Side-chain substitutions in a minibinder against a DUF4325 protein

A valine in one of the target's helices sat at the hub of this site, approached by both interface helices of the starting binder. Beside it lay a nonpolar patch of leucine, isoleucine and alanine, rimmed by charged residues. The target was a DUF4325 domain-containing protein from Vibrionaceae, possibly a single domain of it, and the binder was an 87-residue minibinder. All structures and effects described here came from computational modelling, and none was measured.

Target sequence: MIMKTKIAINKSDLASRRTASVERKALEEAILFGDAVEVDLESVNSISESYSDELFGVLVAKHGLDAFVKQVTILNAKESILRSIAKVIQRREIERKKPFETAENVAMA

Starting binder: MSDDADEPSPEEAIDIFRRIARLAVEENSANLAANLDWIAFGLLDELDAPEWRELIDELAEFADEIEDPRARRIFERKLRRVRELVQ

This is the structural model for those sequences.
């Protein structure tokens, strides 16, 4: 039986990587256990690229996009938030699948 | 310079969206189907409306392969949502 967990982020402006890292831990546990997770972003009006990458992008880099979108569903997010998240996860997935295709993939720091 | 090197090409992003849509079909997954619209949002600035319509038409052909009625309905609804957003 797959358990379902709902995580609501009740902040308007998401910018702190430290906070994103804490939320990522909860999502990562669900992915590893095969649980379904719903992330509710109704309250969110802005998200920095660094927050979006730390919370979602790192999970895609570690586990792959397929596993991420199979287990994680984003709810009630404004379109601008979704566009930021989508760009980050796509970038991470492409980087993950194309190691060493160009030297620039390695020099992202 | 490294910012430019980090951006995916439109073709790569389209391939990702197509792959996830195919997985939703292959697994009869309402969860994967439910994620189709927001995954597309990373592409909306990169494609003109004709390219989106062609992609949506291509993906709609996969809906016939979905055996579970609820997953098929979600899949079709999310594709319709994406089509509305590009207009």

Every substitution was made in the binder. Each design was compared with its parent, the best design up to that point.

Design 1. I16W put tryptophan in place of Ile16, which lay in the binder's first helix against the target's Gln90, Glu93 and Ile94. The substitution was computed to be unfavorable. The complex could no longer be modelled reliably, so no new contacts could be read from it. A plausible explanation was that the indole ring was too bulky for a spot where isoleucine already met the target's helix.

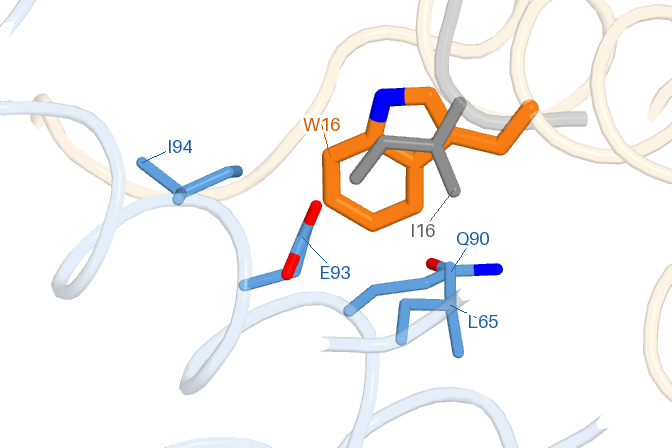
I16W beside target Leu65, Gln90, Glu93 and Ile94, with the old side chain in gray, the new one in orange and the target's residues in blue. Only one of the repeated predictions is pictured each time, with dashes for its possible hydrogen bonds; a bond that most other predictions lack is treated as absent in the text.

Design 2. E12A/I16V shortened two side chains on the first helix. Glu12 had touched the target's Ile94 and formed a salt bridge with its Lys98, while Ile16 had met Gln90, Glu93 and Ile94. The result was a poorer predicted binder. Ala12 still reached Ile94 but could not pair with the lysine, and Val16 kept only Gln90. Binder Ile20 and Ile39 also lost touch with target Asp66 and Val69, respectively, although Pro8 picked up target Arg91. The missing charge pair, the thinner packing or both could have been responsible.

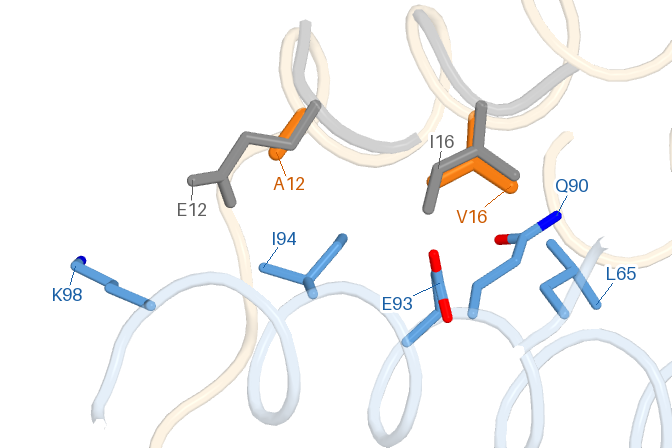
E12A/I16V with target Leu65, Gln90, Glu93, Ile94 and Lys98.

Design 3. S2L replaced a serine in the binder's N-terminal loop that had no lasting contact with the target. Predicted binding was essentially unchanged. Leu2 stayed clear of the target too, so its added hydrophobic surface presumably had nothing to bury itself against.

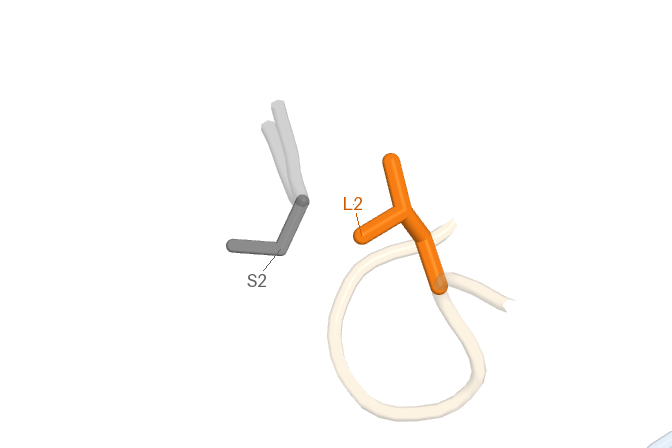
S2L, with the old binder superimposed on the new pose and no target residue near enough to be drawn.

Design 4. N31L/N35D altered two asparagines in the binder's second helix. Asn31 had only grazed the target's Ala36, Val69, Lys70 and Thr73. Asn35 had rested against target Val69 and hydrogen-bonded to the backbone of Val69 and Val72. Together, the substitutions were predicted to impair binding severely, and no trustworthy pose emerged. An asparagine amide can donate hydrogen bonds to backbone carbonyls, whereas a charged aspartate cannot. That made N35D the natural suspect, although this design could not separate it from N31L.

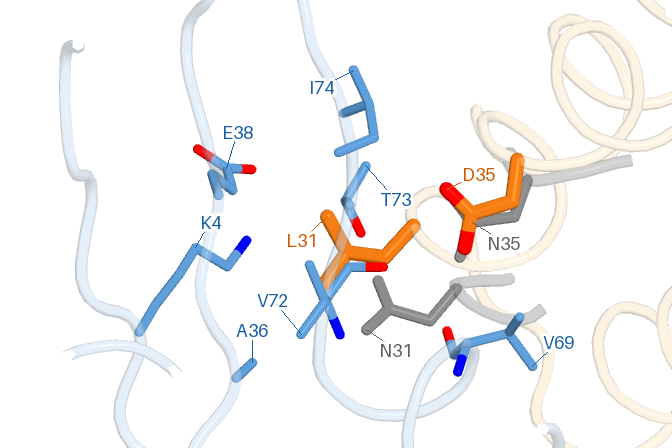
N31L/N35D among target residues including Ala36, Val69, Val72 and Thr73.

Design 5. W38Y exchanged one aromatic for another in the second helix. Trp38 had spread across the target's nonpolar patch, touching Val69, Ile74, Leu82, Ile85, Ala86 and Ile89. Modelling indicated that the substitution would diminish binding. Tyr38 retained Ile74, Leu82, Ile85 and Ile89 but let go of Val69 and Ala86. Its ring may have matched the patch's shape less well, and it brought a hydroxyl into surroundings with little to satisfy one.

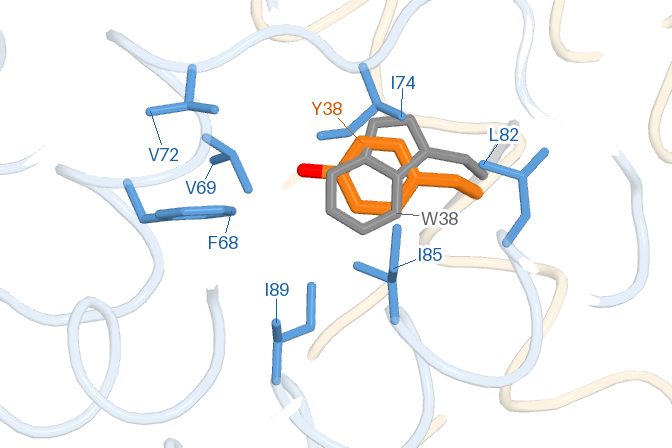
W38Y with target Phe68, Val69, Val72, Ile74, Leu82, Ile85 and Ile89.

Design 6. D6Y removed an acidic residue from the N-terminal loop, where Asp6 had sat near the like charge of the target's Glu95. The substitution was computed to be neutral. Tyr6 settled against target Arg91 and Ile94, and the unfavorable charge pairing disappeared. Both looked helpful on paper, but contacts from an exposed and probably mobile loop may have been worth little.

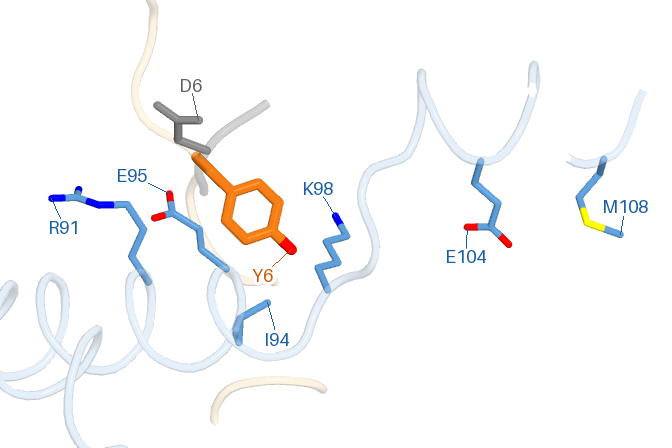
D6Y near target residues including Arg91, Ile94, Glu95 and Lys98.

Design 7. E12D/G42V changed one position in each interface helix. Glu12 had contacted the target's Ile94 and Lys98, and Gly42 had skimmed its Arg83, Ala86, Lys87 and Gln90. This was a far poorer predicted binder, with no dependable placement on the target. Glycine lets two helices approach closely, so a branched valine may have wedged them apart. The shorter reach of Asp12 could also have contributed, and neither substitution was tested alone.

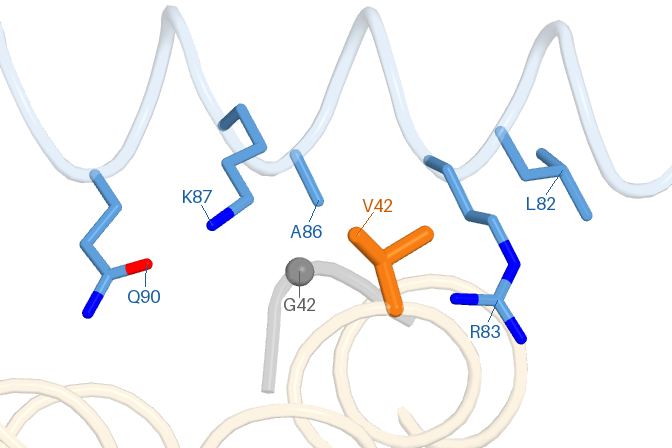
G42V facing target Leu82, Arg83, Ala86, Lys87 and Gln90.

Design 8. N31I/W38L placed two aliphatic residues on the second helix. Asn31 had been in only marginal contact around the target's Val69 and Lys70, while Trp38 had covered the patch from Val69 and Ile74 to Ile89. The pair was predicted to boost binding and became the new parent. Ile31 leaned against target Lys70 and Gln71. Leu38 gave up Val69 and Ile74 but held Leu82, Ile85, Ala86 and Ile89. The backbone hydrogen bond to target Gln90 passed from binder Ile39 to Gly42, and Ile39 moved from target Val69 to Leu65. Binder Leu23 gained target Lys70, while Ile16 lost Gln90. The smaller leucine may have let the helix reseat while isoleucine added packing, but the credit could not be divided.

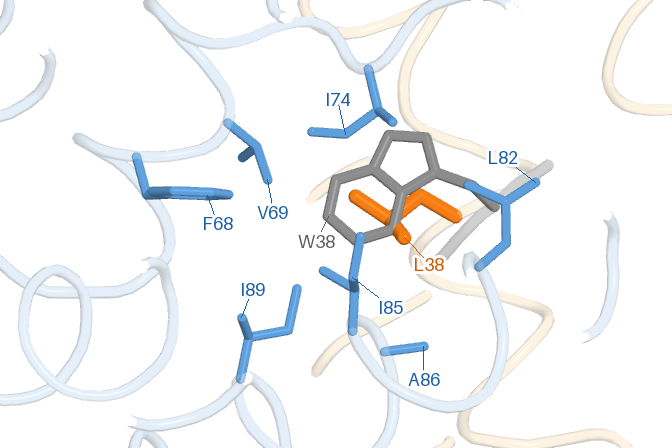
W38L with target Phe68, Val69, Ile74, Leu82, Ile85, Ala86 and Ile89.

Design 9. I16V/I20M changed two isoleucines a turn apart on the first helix. In the new parent, Ile16 touched the target's Glu93 and Ile94, and Ile20 its Asp66 and Val69. The combination was computed to be strongly unfavorable, and the model could not settle on a credible complex. Shortening one side chain while making the other longer and more flexible may have spoiled a snug fit. Both designs containing I16V had now fallen behind their parents, though each carried a second substitution.

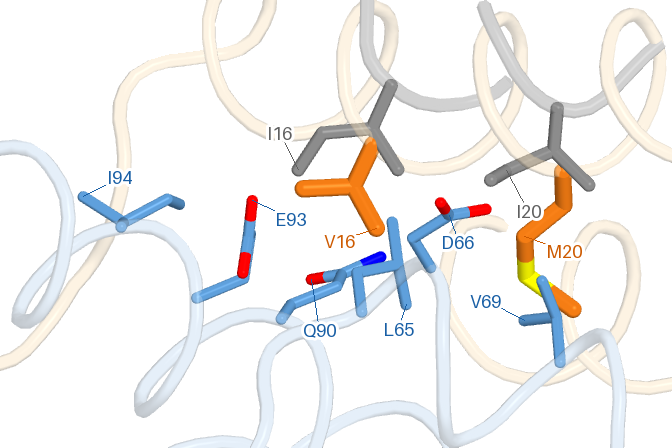
I16V/I20M with target Leu65, Asp66, Val69, Gln90, Glu93 and Ile94.

Design 10. F41Y added a hydroxyl to Phe41, which lay in the second helix against the target's Glu79, Leu82 and Arg83. This was predicted to improve binding, and Tyr41 was carried forward in the parent. The ring touched the same residues as before, while binder Leu23 slipped away from target Lys70, so the contacts did not explain the gain. A hydroxyl might have suited this partly exposed, charged rim, but no new hydrogen bond appeared.

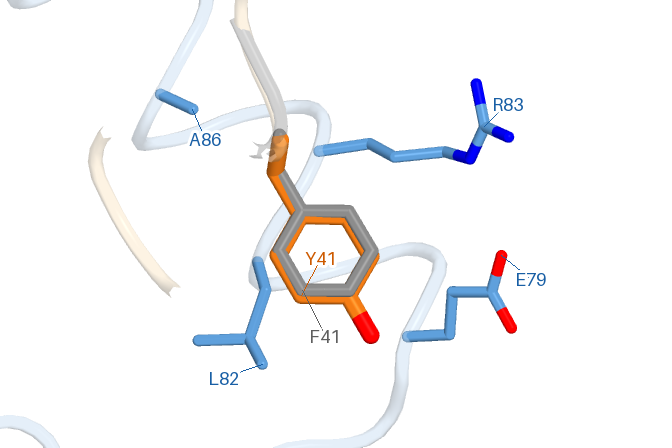
F41Y beside target Glu79, Leu82, Arg83 and Ala86.

Design 11. I31D/Y41F put an acid where Ile31 had met the target's Lys70 and Gln71, and restored phenylalanine where Tyr41 had met its Glu79, Leu82 and Arg83. The two were predicted to diminish binding. Asp31 traded the isoleucine's packing for a salt bridge with target Lys4, and Phe41 kept the tyrosine's neighbors. Since design 10 had favored tyrosine, the reversion alone might have explained the drop. The new salt bridge was, at any rate, not enough to prevent it.

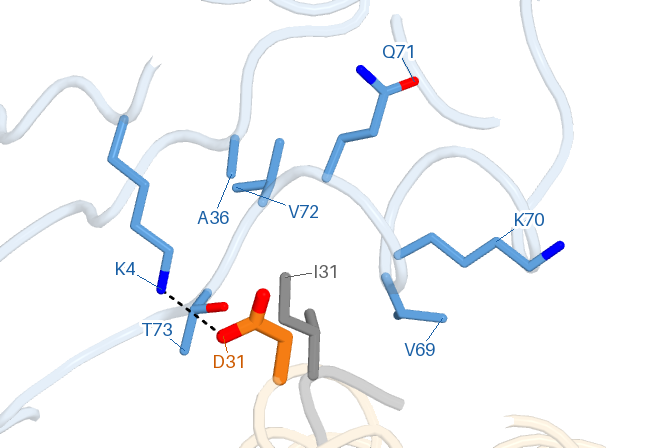
I31D near target residues including Lys4, Val69, Lys70 and Gln71.

Design 12. Y41Q swapped the ring lying along the target's Glu79, Leu82 and Arg83 for a flexible polar side chain. It gave a much poorer predicted binder. Gln41 reached Leu82 and Arg83 but not Glu79, and binder Gly42 lost its backbone hydrogen bond to target Gln90. Polarity alone was evidently not the attraction of tyrosine. The position seemed to need a broad, rigid ring, which may also have steadied this end of the helix.

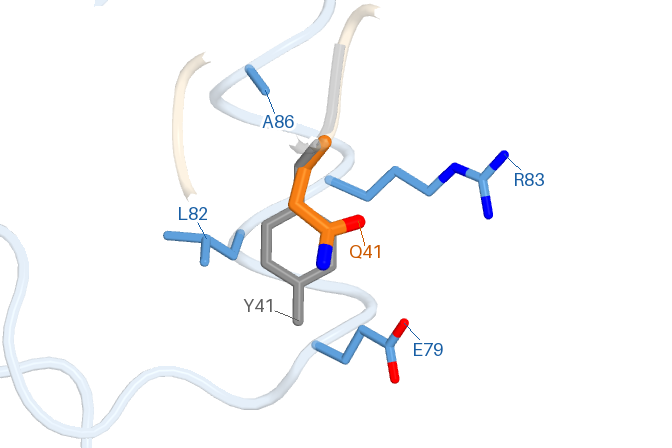
Y41Q with target Glu79, Leu82, Arg83 and Ala86.

Design 13. N35A removed the amide that hydrogen-bonded to the target's backbone at Val69 and Val72, from a residue that also rested against Val69. On its own, this substitution was computed to be highly unfavorable. The binder no longer took up a reliable position. Alanine is small and readily accommodated in a helix, so lost interactions were a likelier cause than a clash. Together with design 4, this pointed to Asn35 as an anchor, since hydrogen bonds to a backbone impose a precise geometry.

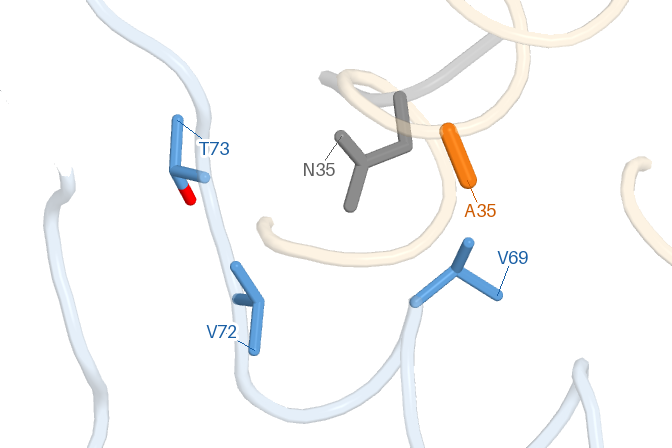
N35A superimposed on the earlier design's pose, with target Val69, Val72 and Thr73.

Design 14. L32V shortened Leu32, a second-helix residue in contact with the target's Val69 and Lys70. The design was a better predicted binder and took over as the parent. Val32 kept both neighbors, while binder Leu23 regained target Lys70 and Ile20 lost target Asp66. The compact side chain may have allowed a closer fit around the lysine, although such small shifts were only weak evidence.

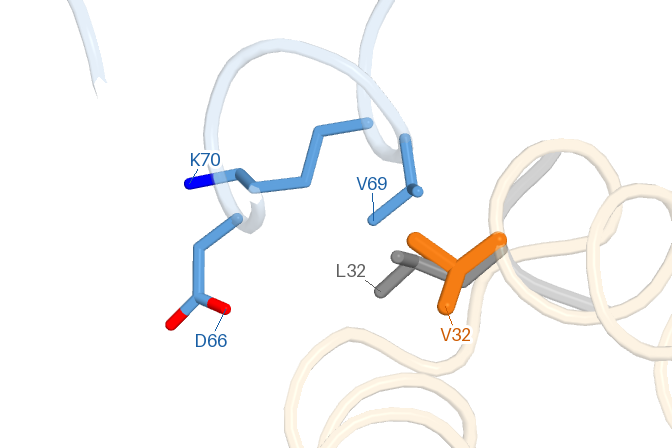
L32V with target Asp66, Val69 and Lys70.

Design 15. V32Y introduced a large aromatic at the same position, where valine had touched the target's Val69 and Lys70. The substitution was predicted to impair binding. Tyr32 kept those contacts, reached target Asp66 and hydrogen-bonded to its backbone, and binder Arg19 also came to lie against Asp66. However, binder Leu23 and Glu27 lost their packing against target Lys70, and Ile31 lost Gln71. The ring seemed to have made its own contacts at its neighbors' expense, in keeping with valine outperforming both larger residues here.

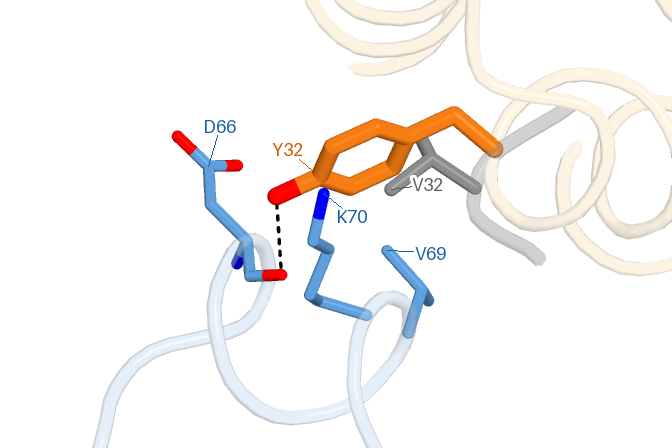
V32Y with target Asp66, Val69 and Lys70.

Design 16. E27L/A34N replaced first-helix Glu27, which lay against the target's Lys70 and formed a salt bridge with it, and second-helix Ala34, which had no consistent target contact. Predicted binding hardly moved. Leu27 still touched Lys70 without the charge pair, and Asn34 just brushed target Thr73. Binder Ile39 and Leu43 gained target Val69 and Gln90, respectively, while Ile16 lost Glu93. The salt bridge appeared dispensable, though other changes could have offset its loss. Neither substitution was kept.

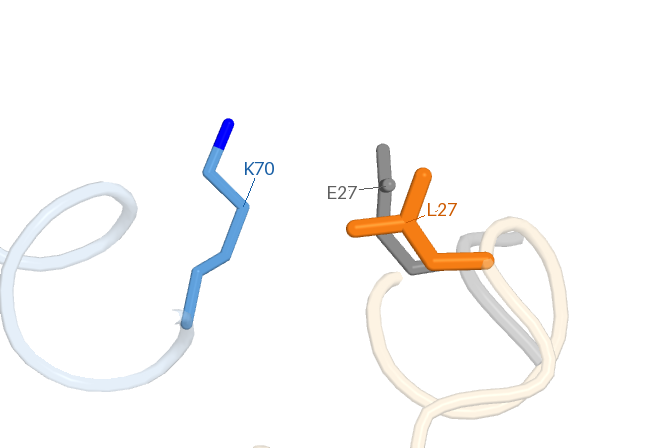
E27L beside target Lys70.

Design 17. L43G stripped the side chain from Leu43, a second-helix residue that made only glancing contact with the target's Gln90. The design was neither a better nor a poorer predicted binder. Gly43 remained at the fringe of Gln90. Binder Pro8 and Ile39 gained target Gln90 and Val69, respectively, Ile16 lost Glu93, and binder Arg70 came near the like charge of target Lys4. The leucine had probably contributed little to the interface, which said nothing about its value to the binder's own stability.

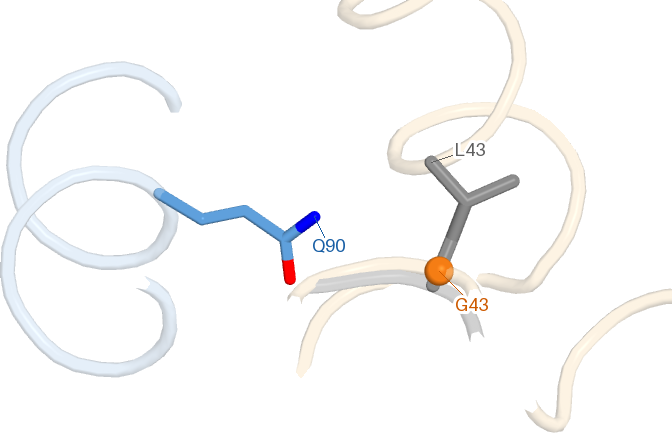
L43G beside target Gln90.

Design 18. L23D placed a carboxylate on the first helix, where Leu23 had rested against the target's Asp66 and Lys70. The computed effect was unfavorable. Asp23 lost that packing and sat close to the negative charge of Asp66, with no salt bridge to Lys70. Binder Ile31 also lost target Gln71, although Ile20 regained Asp66. Charge repulsion and the loss of nonpolar cover were the likely causes.

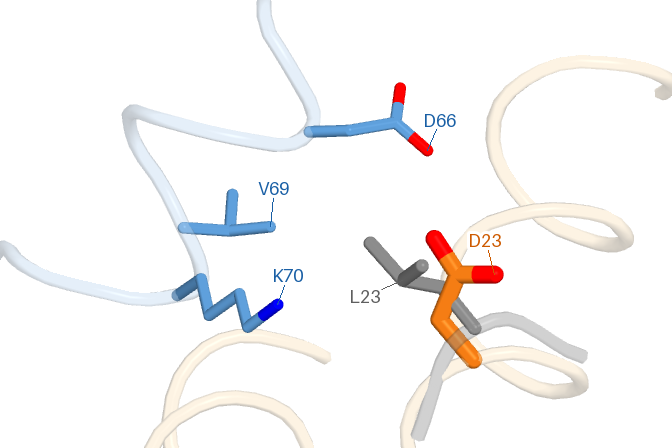
L23D with target Asp66, Val69 and Lys70.

Design 19. R81I changed an arginine in the binder's fourth helix that did not engage the target. Predicted binding stayed level with the parent's. Ile81 made no persistent contact either, as expected for a position away from the interface.

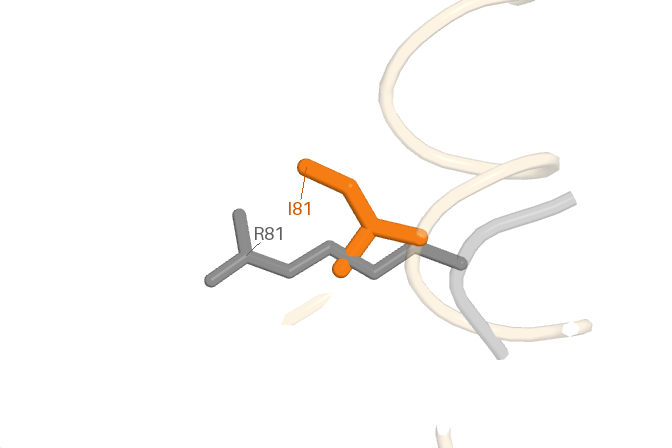
R81I, with no target residue close enough to be drawn.

The best design overall was design 14, carrying N31I/L32V/W38L/F41Y. It was a far better predicted binder than the starting sequence, and its interface was modelled with confidence.

Final binder: MSDDADEPSPEEAIDIFRRIARLAVEENSAIVAANLDLIAYGLLDELDAPEWRELIDELAEFADEIEDPRARRIFERKLRRVRELVQ

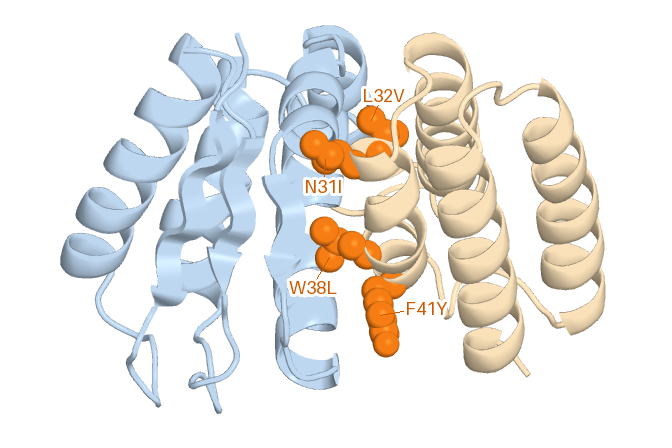
The whole final complex, with the target in pale blue, the binder in pale orange and the side chains that differ from the start as orange spheres.

The predictions favored a binder built around its second helix. Asn35 supplied the amide for the target's backbone at Val69 and Val72, and Tyr41 laid an aromatic ring along target Glu79, Leu82 and Arg83. A compact Val32 suited target Val69 and Lys70. Aliphatic Ile31 and Leu38, favored as a pair, covered Lys70 and Gln71 and the target's Leu82, Ile85, Ala86 and Ile89 patch. Gly42 seemed best left small beside target Gln90, although it was never changed alone. On the first helix, the predictions supported keeping aliphatic Ile16, Ile20 and Leu23. Binder Arg19 paired with target Asp66 and Glu93 in both the starting and final designs but went untested.

The modelled target disfavored loss of the binder's amide at 35 or ring at 41, bulky aromatics at 16 and 32, tyrosine at 38, and an acid at 23 facing its own Asp66. Substitutions at the binder's N-terminal loop, at 27, 34 and 43, and on the fourth helix brought no predicted gain. Overall, the predictions favored well-fitting side chains around the Asn35 anchor over larger ones that simply reached more of the target.